# Nanobody substitutions against TusB

TusB is a small subunit of a bacterial sulfur relay complex involved in tRNA modification. The site considered here spans parts of its helices, strands and loops.

Target sequence: MTAIQTLHILNKSPDHPRATRCLEMVAEEDCLLLIGGGVLLLATDNLPGISRVFALTQDLDARGLANLAGNVSAVDYAEMVSLSVQAQRVISW

The binder is a 123-residue nanobody (VHH) that starts without a reliably predicted position on TusB.

Starting sequence: QVQLQESGGGLVQPGGSLRLSCAASGFTDDDSIMGWVRQAPGEGREWVSAIRLGGGGTYYADSVKGRFTIARDNVKNTLYLLMDSLKSDDTAVYYCARLPLGGDPDSPAESYWGQGTQVTVSS

All structures and outcomes are computed rather than measured, with each effect inferred by comparing predicted interfaces. Numbering is sequential along each chain and follows no antibody scheme. Every candidate is made by substituting binder residues in the best design so far.

## Asparagine in place of Gly55, valine of Gly103, serine of Asp104, leucine of Ser111

This variant's predicted binding is on par with that of the starting design. Asn55 in CDR2 hydrogen-bonds to target Tyr77, but the new CDR3 residues engage little. Val103 finds no lasting partner, Ser104 only grazes target Arg18 and Trp93, and Leu111 brushes target Ser84 and Val90. The substitutions are not kept.

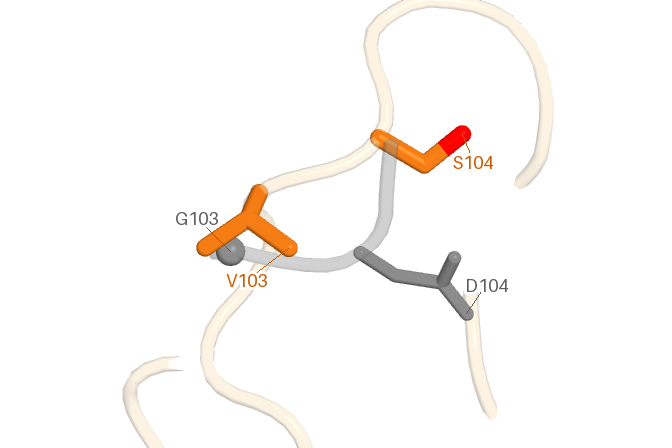
Valine in place of Gly103 and serine in place of Asp104, with old side chains gray and new ones orange; target residues, otherwise blue, are too distant to appear. The close-ups each come from a single predicted structure, whose polar contacts are dashed; the description keeps to bonds found in a majority of the models.

## Proline in place of Gly55

For proline at 55, the prediction is essentially unchanged binding. Proline restricts a backbone that glycine leaves flexible, but the nanobody still cannot be placed reliably on TusB. The starting design stays.

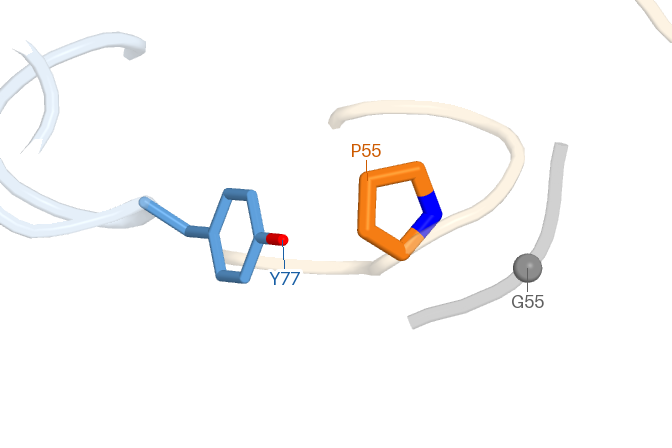
Proline in place of Gly55, with target Tyr77.

## Valine in place of Ala109

With valine installed at 109, the nanobody is expected to be a better binder. It now takes a defined position, in which the backbone of Val109 in CDR3 hydrogen-bonds to the backbone of target Ser92, a strand residue. Valine favors an extended conformation, so it may help the loop line up against that strand. This candidate becomes the best design so far.

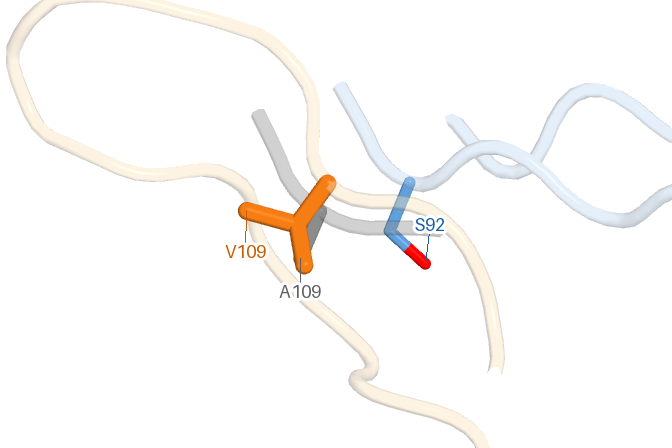
Valine in place of Ala109, with target Ser92.

## Methionine in place of Ile33, valine of Gly103, aspartate of Pro105, methionine of Ser111

The binder carrying these substitutions is predicted to outperform the best design so far. In CDR1, Ile33 rests on target Met80 and Val81, whereas Met33 rests on target Tyr77 and Met80. Gly103 hardly reaches TusB, but Val103 packs against target Ser92 and Trp93 and makes a backbone hydrogen bond to target Lys12.

Asp105 keeps proline's backbone bond to target Arg18. Met111 keeps serine's backbone pairing with target Val90 and adds packing on target Ser84 and Val90. Elsewhere, binder Leu99 gains contact with target Ile9, and binder Asp106 a backbone bond to target Arg18. Greater nonpolar burial plausibly helps, though no single substitution can be credited. All four are carried forward.

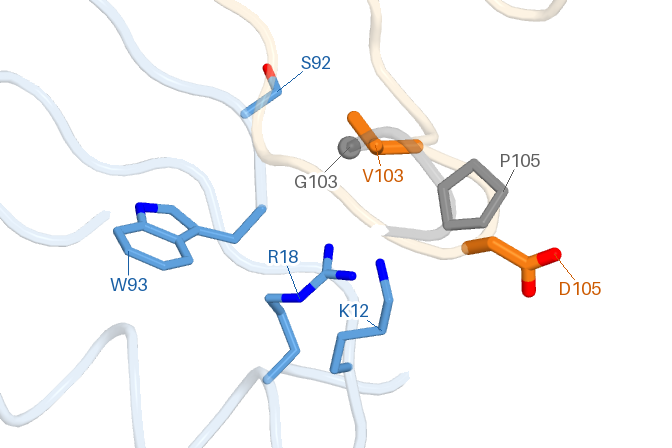
Valine in place of Gly103 and aspartate in place of Pro105, with target Lys12, Arg18, Ser92 and Trp93.

## Valine in place of Leu101, tyrosine of Asp106

In the prediction, this variant seems to bind far less strongly than the best design so far. Val101 still meets leucine's partners, target Ile35 and Met80, and shows a backbone hydrogen bond to target Asn11. Tyr106 retains the backbone bond to target Arg18. These contacts do not explain the drop. Valine may fill the hydrophobic patch less fully, or the negative charge near the arginine may be missed. Neither substitution is kept.

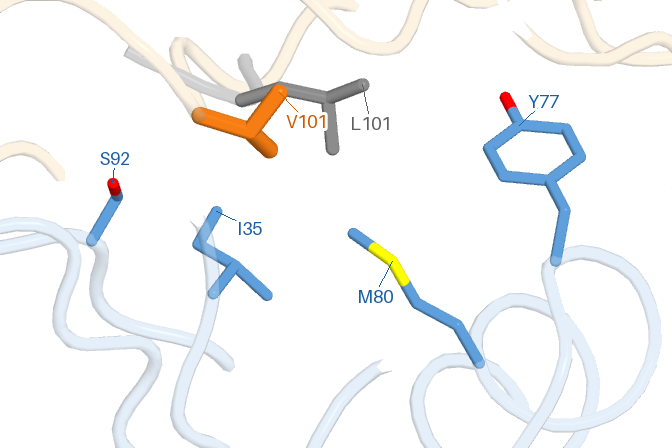
Valine in place of Leu101, with target Ile35, Tyr77, Met80 and Ser92.

## Leucine in place of Arg52, aspartate of Leu99, glycine of Leu101 and Asp106

This candidate's computed binding is far weaker than that of the best design so far, and it no longer has a dependable position on TusB. Beforehand, Arg52 packs against and hydrogen-bonds to target Tyr77, Leu99 covers target Ile9, Leu101 covers target Ile35 and Met80, and Asp106 has a backbone bond to target Arg18. Trading the leucines for a charge and a gap probably undermines the hydrophobic contact, although the four effects cannot be separated. The candidate is dropped.

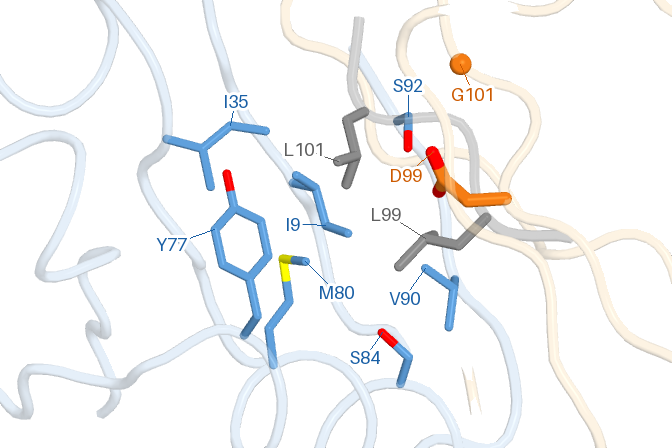
Aspartate in place of Leu99 and glycine in place of Leu101, overlaid on the earlier design's pose, with target Ile9, Ile35, Met80 and neighbors.

## Methionine in place of Val103, tyrosine of Ser107

For this pair, the prediction is weakened binding. Met103 holds the backbone bond to target Lys12 but loses valine's packing on target Ser92 and Trp93, suggesting that a long, flexible side chain fits less well. Tyr107, like serine, only skims target Arg18.

Elsewhere, binder Val37 leaves target Val85, and binder Leu99 shifts from target Ile9 to Ser92. At target Tyr77, backbone bonds from binder Ile51 and Arg52 replace the earlier Arg52 hydrogen bond. The pair is not kept.

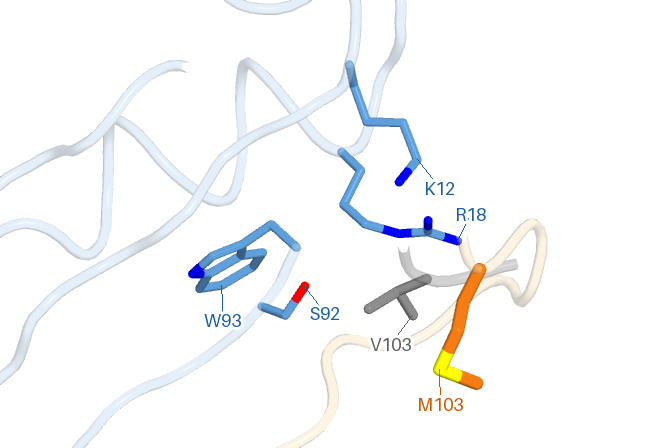
Methionine in place of Val103, with target Lys12, Arg18, Ser92 and Trp93.

## Aspartate in place of Gly102 and Ser107, serine of Pro108, phenylalanine of Met111

With these installed, the nanobody is expected to be an inferior binder. Gly102 scarcely meets target Asn11, while Asp102 packs against it, hydrogen-bonds to it and forms a salt bridge with target Lys12. Asp107 remains at the fringe of target Arg18.

However, Ser108 contacts target Ile91 instead of Trp93, and Phe111, though still against target Val90, loses the backbone pairing there and the packing on target Ser84. The binder's Val37 and Leu99 lose target Val85 and Ile9, and bonding to target Tyr77 again shifts to the backbone. The losses apparently outweigh the new polar contacts, and the candidate is dropped.

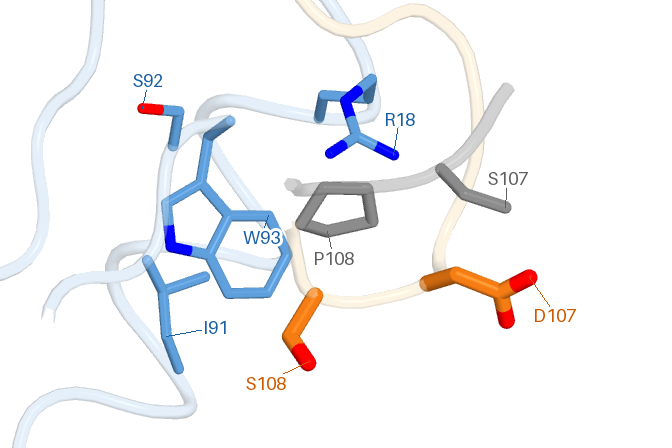
Serine in place of Pro108 and aspartate in place of Ser107, with target Arg18, Ile91, Ser92 and Trp93.

## Aspartate in place of Gly55

The binder carrying aspartate at 55 outperforms the best design so far in modelled binding. Neither residue makes a persistent contact with TusB, so the contacts offer no explanation. An effect on CDR2 shape or overall charge is possible. Asp55 is carried forward.

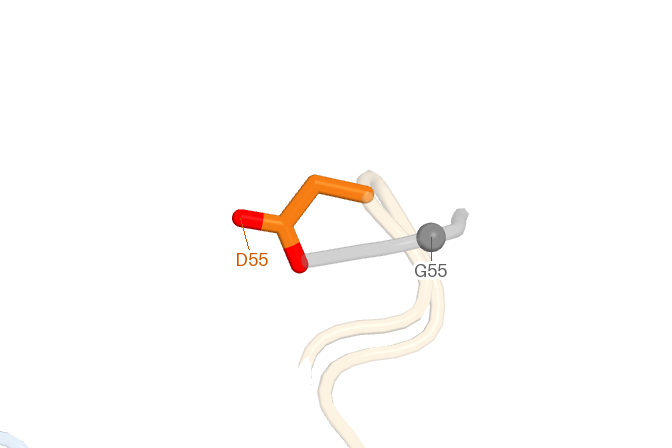
Aspartate in place of Gly55, with no target residue near enough to draw.

## Isoleucine in place of Val103

The isoleucine variant is predicted to bind about as strongly as the best design so far. It preserves the backbone bond to target Lys12 and the packing on target Ser92, though not on Trp93. Isoleucine shares valine's branching next to the backbone, which may be why it is tolerated. Val103 stays.

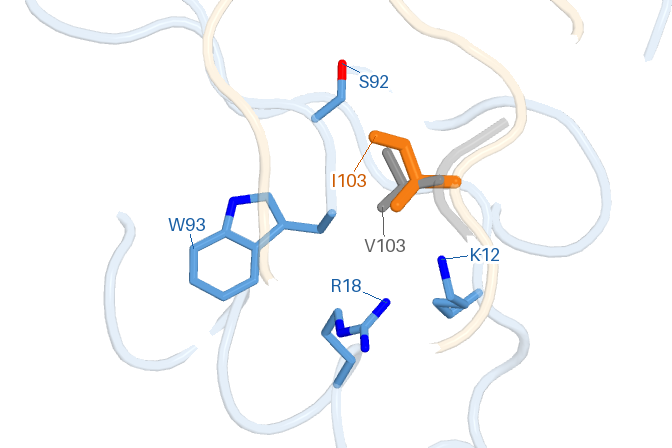
Isoleucine in place of Val103, with target Lys12, Arg18, Ser92 and Trp93.

## Proline in place of Val109

The proline variant's predicted binding is far weaker than that of the best design so far. A backbone bond with target Ser92 survives, but binder Leu101 loses its backbone bond to target Asn11. Framework Trp47 trades packing on target Ala78 and Ser82 for hydrogen bonds to target Ser84 and the Val81 backbone, while binder Tyr59 settles against that valine. Proline is rigid and lacks an amide hydrogen, so it may distort the strand pairing and shift the whole nanobody. Val109 stays.

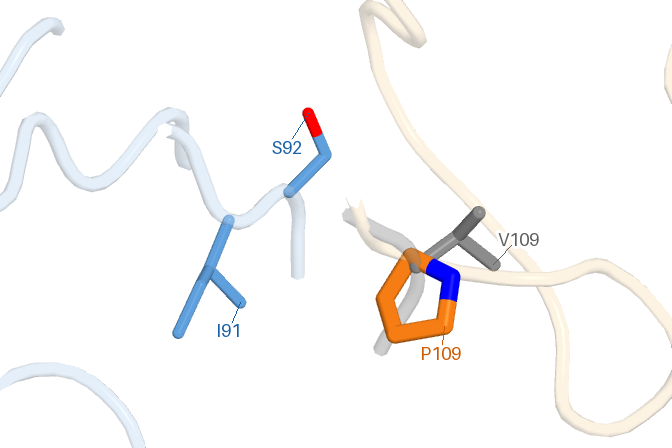
Proline in place of Val109, with target Ile91 and Ser92.

## Glutamate in place of Val103

For glutamate at 103, the prediction is greatly weakened binding. The backbone bond to target Lys12 and the packing on target Ser92 and Trp93 give way to glancing contact with target Asn11, Lys12 and Gly37. Binder Met33 and Val37 also lose their helix contacts, although binder Tyr59 and Leu99 gain packing. A charged side chain seems poorly suited to the spot valine occupies beside the tryptophan ring. Val103 stays.

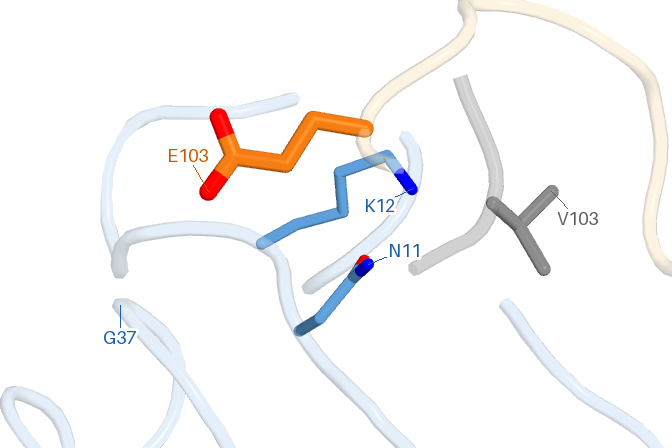
Glutamate in place of Val103, with the old binder overlaid on the new pose beside target Asn11, Lys12 and Gly37.

## Aspartate in place of Gly102, glutamate of Ser107

With both acids installed, the nanobody is expected to be a superior binder. Asp102 turns a marginal contact with target Asn11 into a hydrogen bond. Ser107 has no stable partner, whereas Glu107 forms a salt bridge with target Arg21.

Acidic residues complement this basic part of TusB, and glutamate's extra length may provide reach that the earlier Asp107 lacks. Neither substitution is tested alone, so their shares are unknown. Both are carried forward.

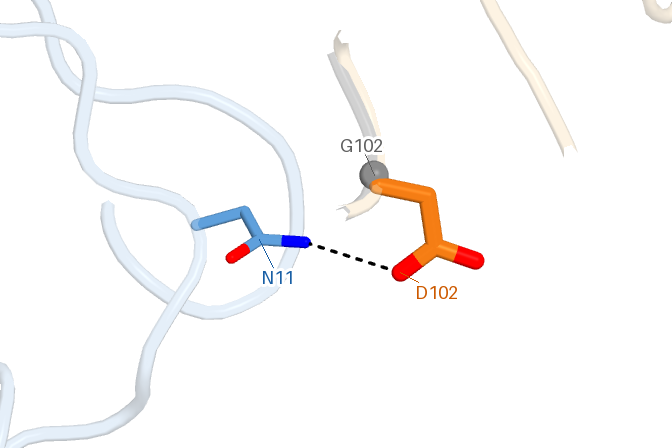
Aspartate in place of Gly102, with target Asn11.

## Glutamine in place of Leu99

The binder carrying glutamine at 99 falls far short of the best design so far in computed binding. Leucine lies against target Ile9, while glutamine packs on target Val90 and hydrogen-bonds to target Ser92. Helix contacts rearrange too: despite gains nearby, binder Met33, Val37 and Trp47 lose target Met80, Val85 and Ala78, respectively. The new hydrogen bond apparently cannot repay the lost hydrophobic fit. Leu99 stays.

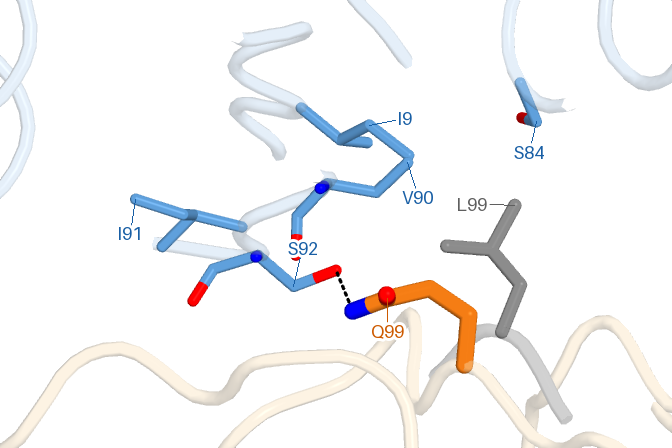
Glutamine in place of Leu99, with target Ile9, Ser84, Val90, Ile91 and Ser92.

## Leucine in place of Pro100, phenylalanine of Leu101

As modelled, this variant seems to bind far less strongly than the best design so far. Leu100 keeps the backbone bond to target Ser92, and Phe101 keeps both the backbone bond to target Asn11 and the packing on target Ile35 and Met80. Binder Met33 moves from target Met80 to Val81, and binder Trp47 and Leu99 gain packing. The contacts leave so large a loss unexplained, though lost proline rigidity or crowding by the aromatic ring could contribute. Neither substitution is kept.

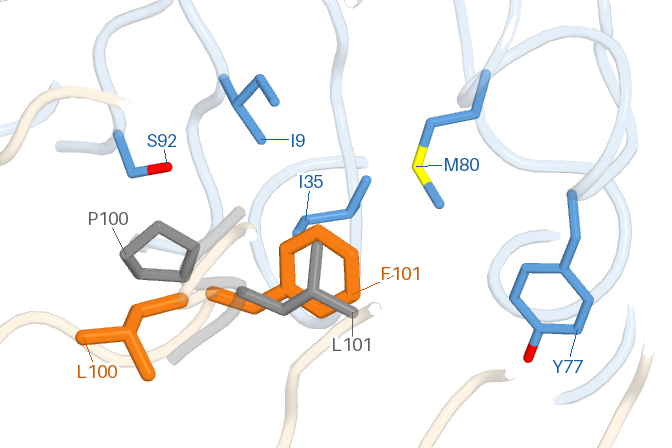
Leucine in place of Pro100 and phenylalanine in place of Leu101, with target Ile9, Ile35, Tyr77, Met80 and Ser92.

## Leucine in place of Pro108

The leucine variant's predicted binding is far weaker than that of the best design so far. Leu108 retains proline's contact with target Trp93 and adds target Ile91, but binder Met111 loses its backbone pairing with target Val90. Proline may hold the loop in a shape that permits this pairing, which is also absent from the earlier candidate containing Ser108. Pro108 stays.

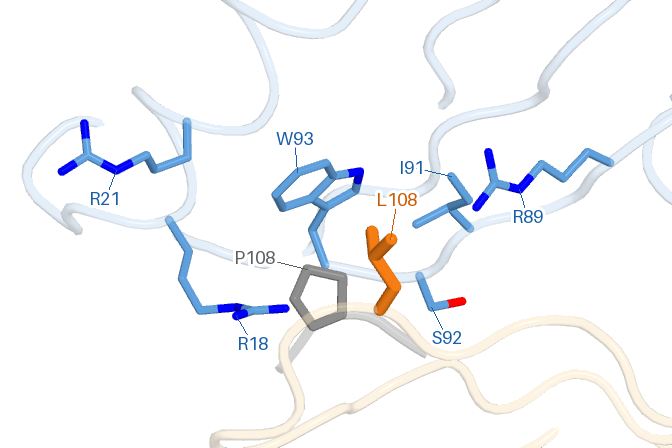
Leucine in place of Pro108, with target Arg18, Arg21, Arg89, Ile91, Ser92 and Trp93.

## The resulting design

The best design overall carries Met33, Asp55, Asp102, Val103, Asp105, Glu107, Val109 and Met111. Its interface is confidently modelled, and its predicted binding is far better than that of the starting design.

Final sequence: QVQLQESGGGLVQPGGSLRLSCAASGFTDDDSMMGWVRQAPGEGREWVSAIRLGDGGTYYADSVKGRFTIARDNVKNTLYLLMDSLKSDDTAVYYCARLPLDVDDDEPVEMYWGQGTQVTVSS

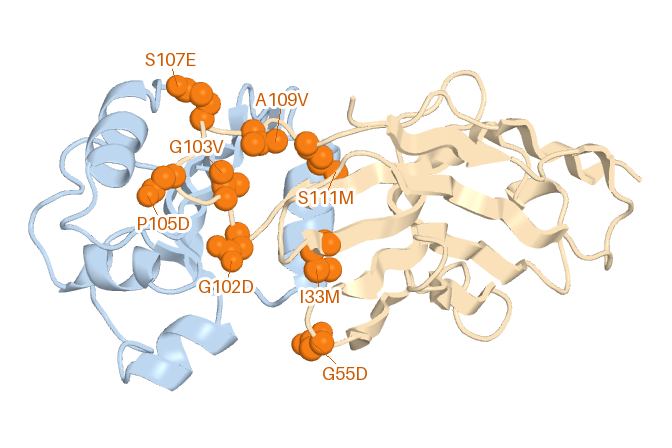
The final complex, with TusB pale blue, the nanobody pale orange and side chains that differ from the start as orange spheres.

## What TusB wants from a binder

The predictions favor a CDR3 that pairs its backbone with the target strand at Val90 and Ser92. On the binder, this goes with strand-friendly valine at 109, flexible nonpolar methionine at 111, and prolines at 100 and 108. They also favor closely sized aliphatic side chains: Leu99 on target Ile9, Leu101 on target Ile35 and Met80, and valine or isoleucine at 103 by target Ser92.

Around that core, acidic binder residues are favored, with Asp102 at target Asn11, Glu107 at target Arg21 and the original Glu110 at target Arg89. Binder Asp55 helps without steady contact. Binder Met33, Val37, Trp47, Ala50, Arg52 and Tyr59 cover the target helix from Tyr77 to Val85, though most are never varied here.

The predictions disfavor glutamine at binder position 99, glutamate at 103, leucine at 108 and proline at 109. Every candidate that resizes Leu101 also fares much worse, always alongside other substitutions. Added contacts appear to be a poor trade when they cost hydrophobic fit or backbone pairing.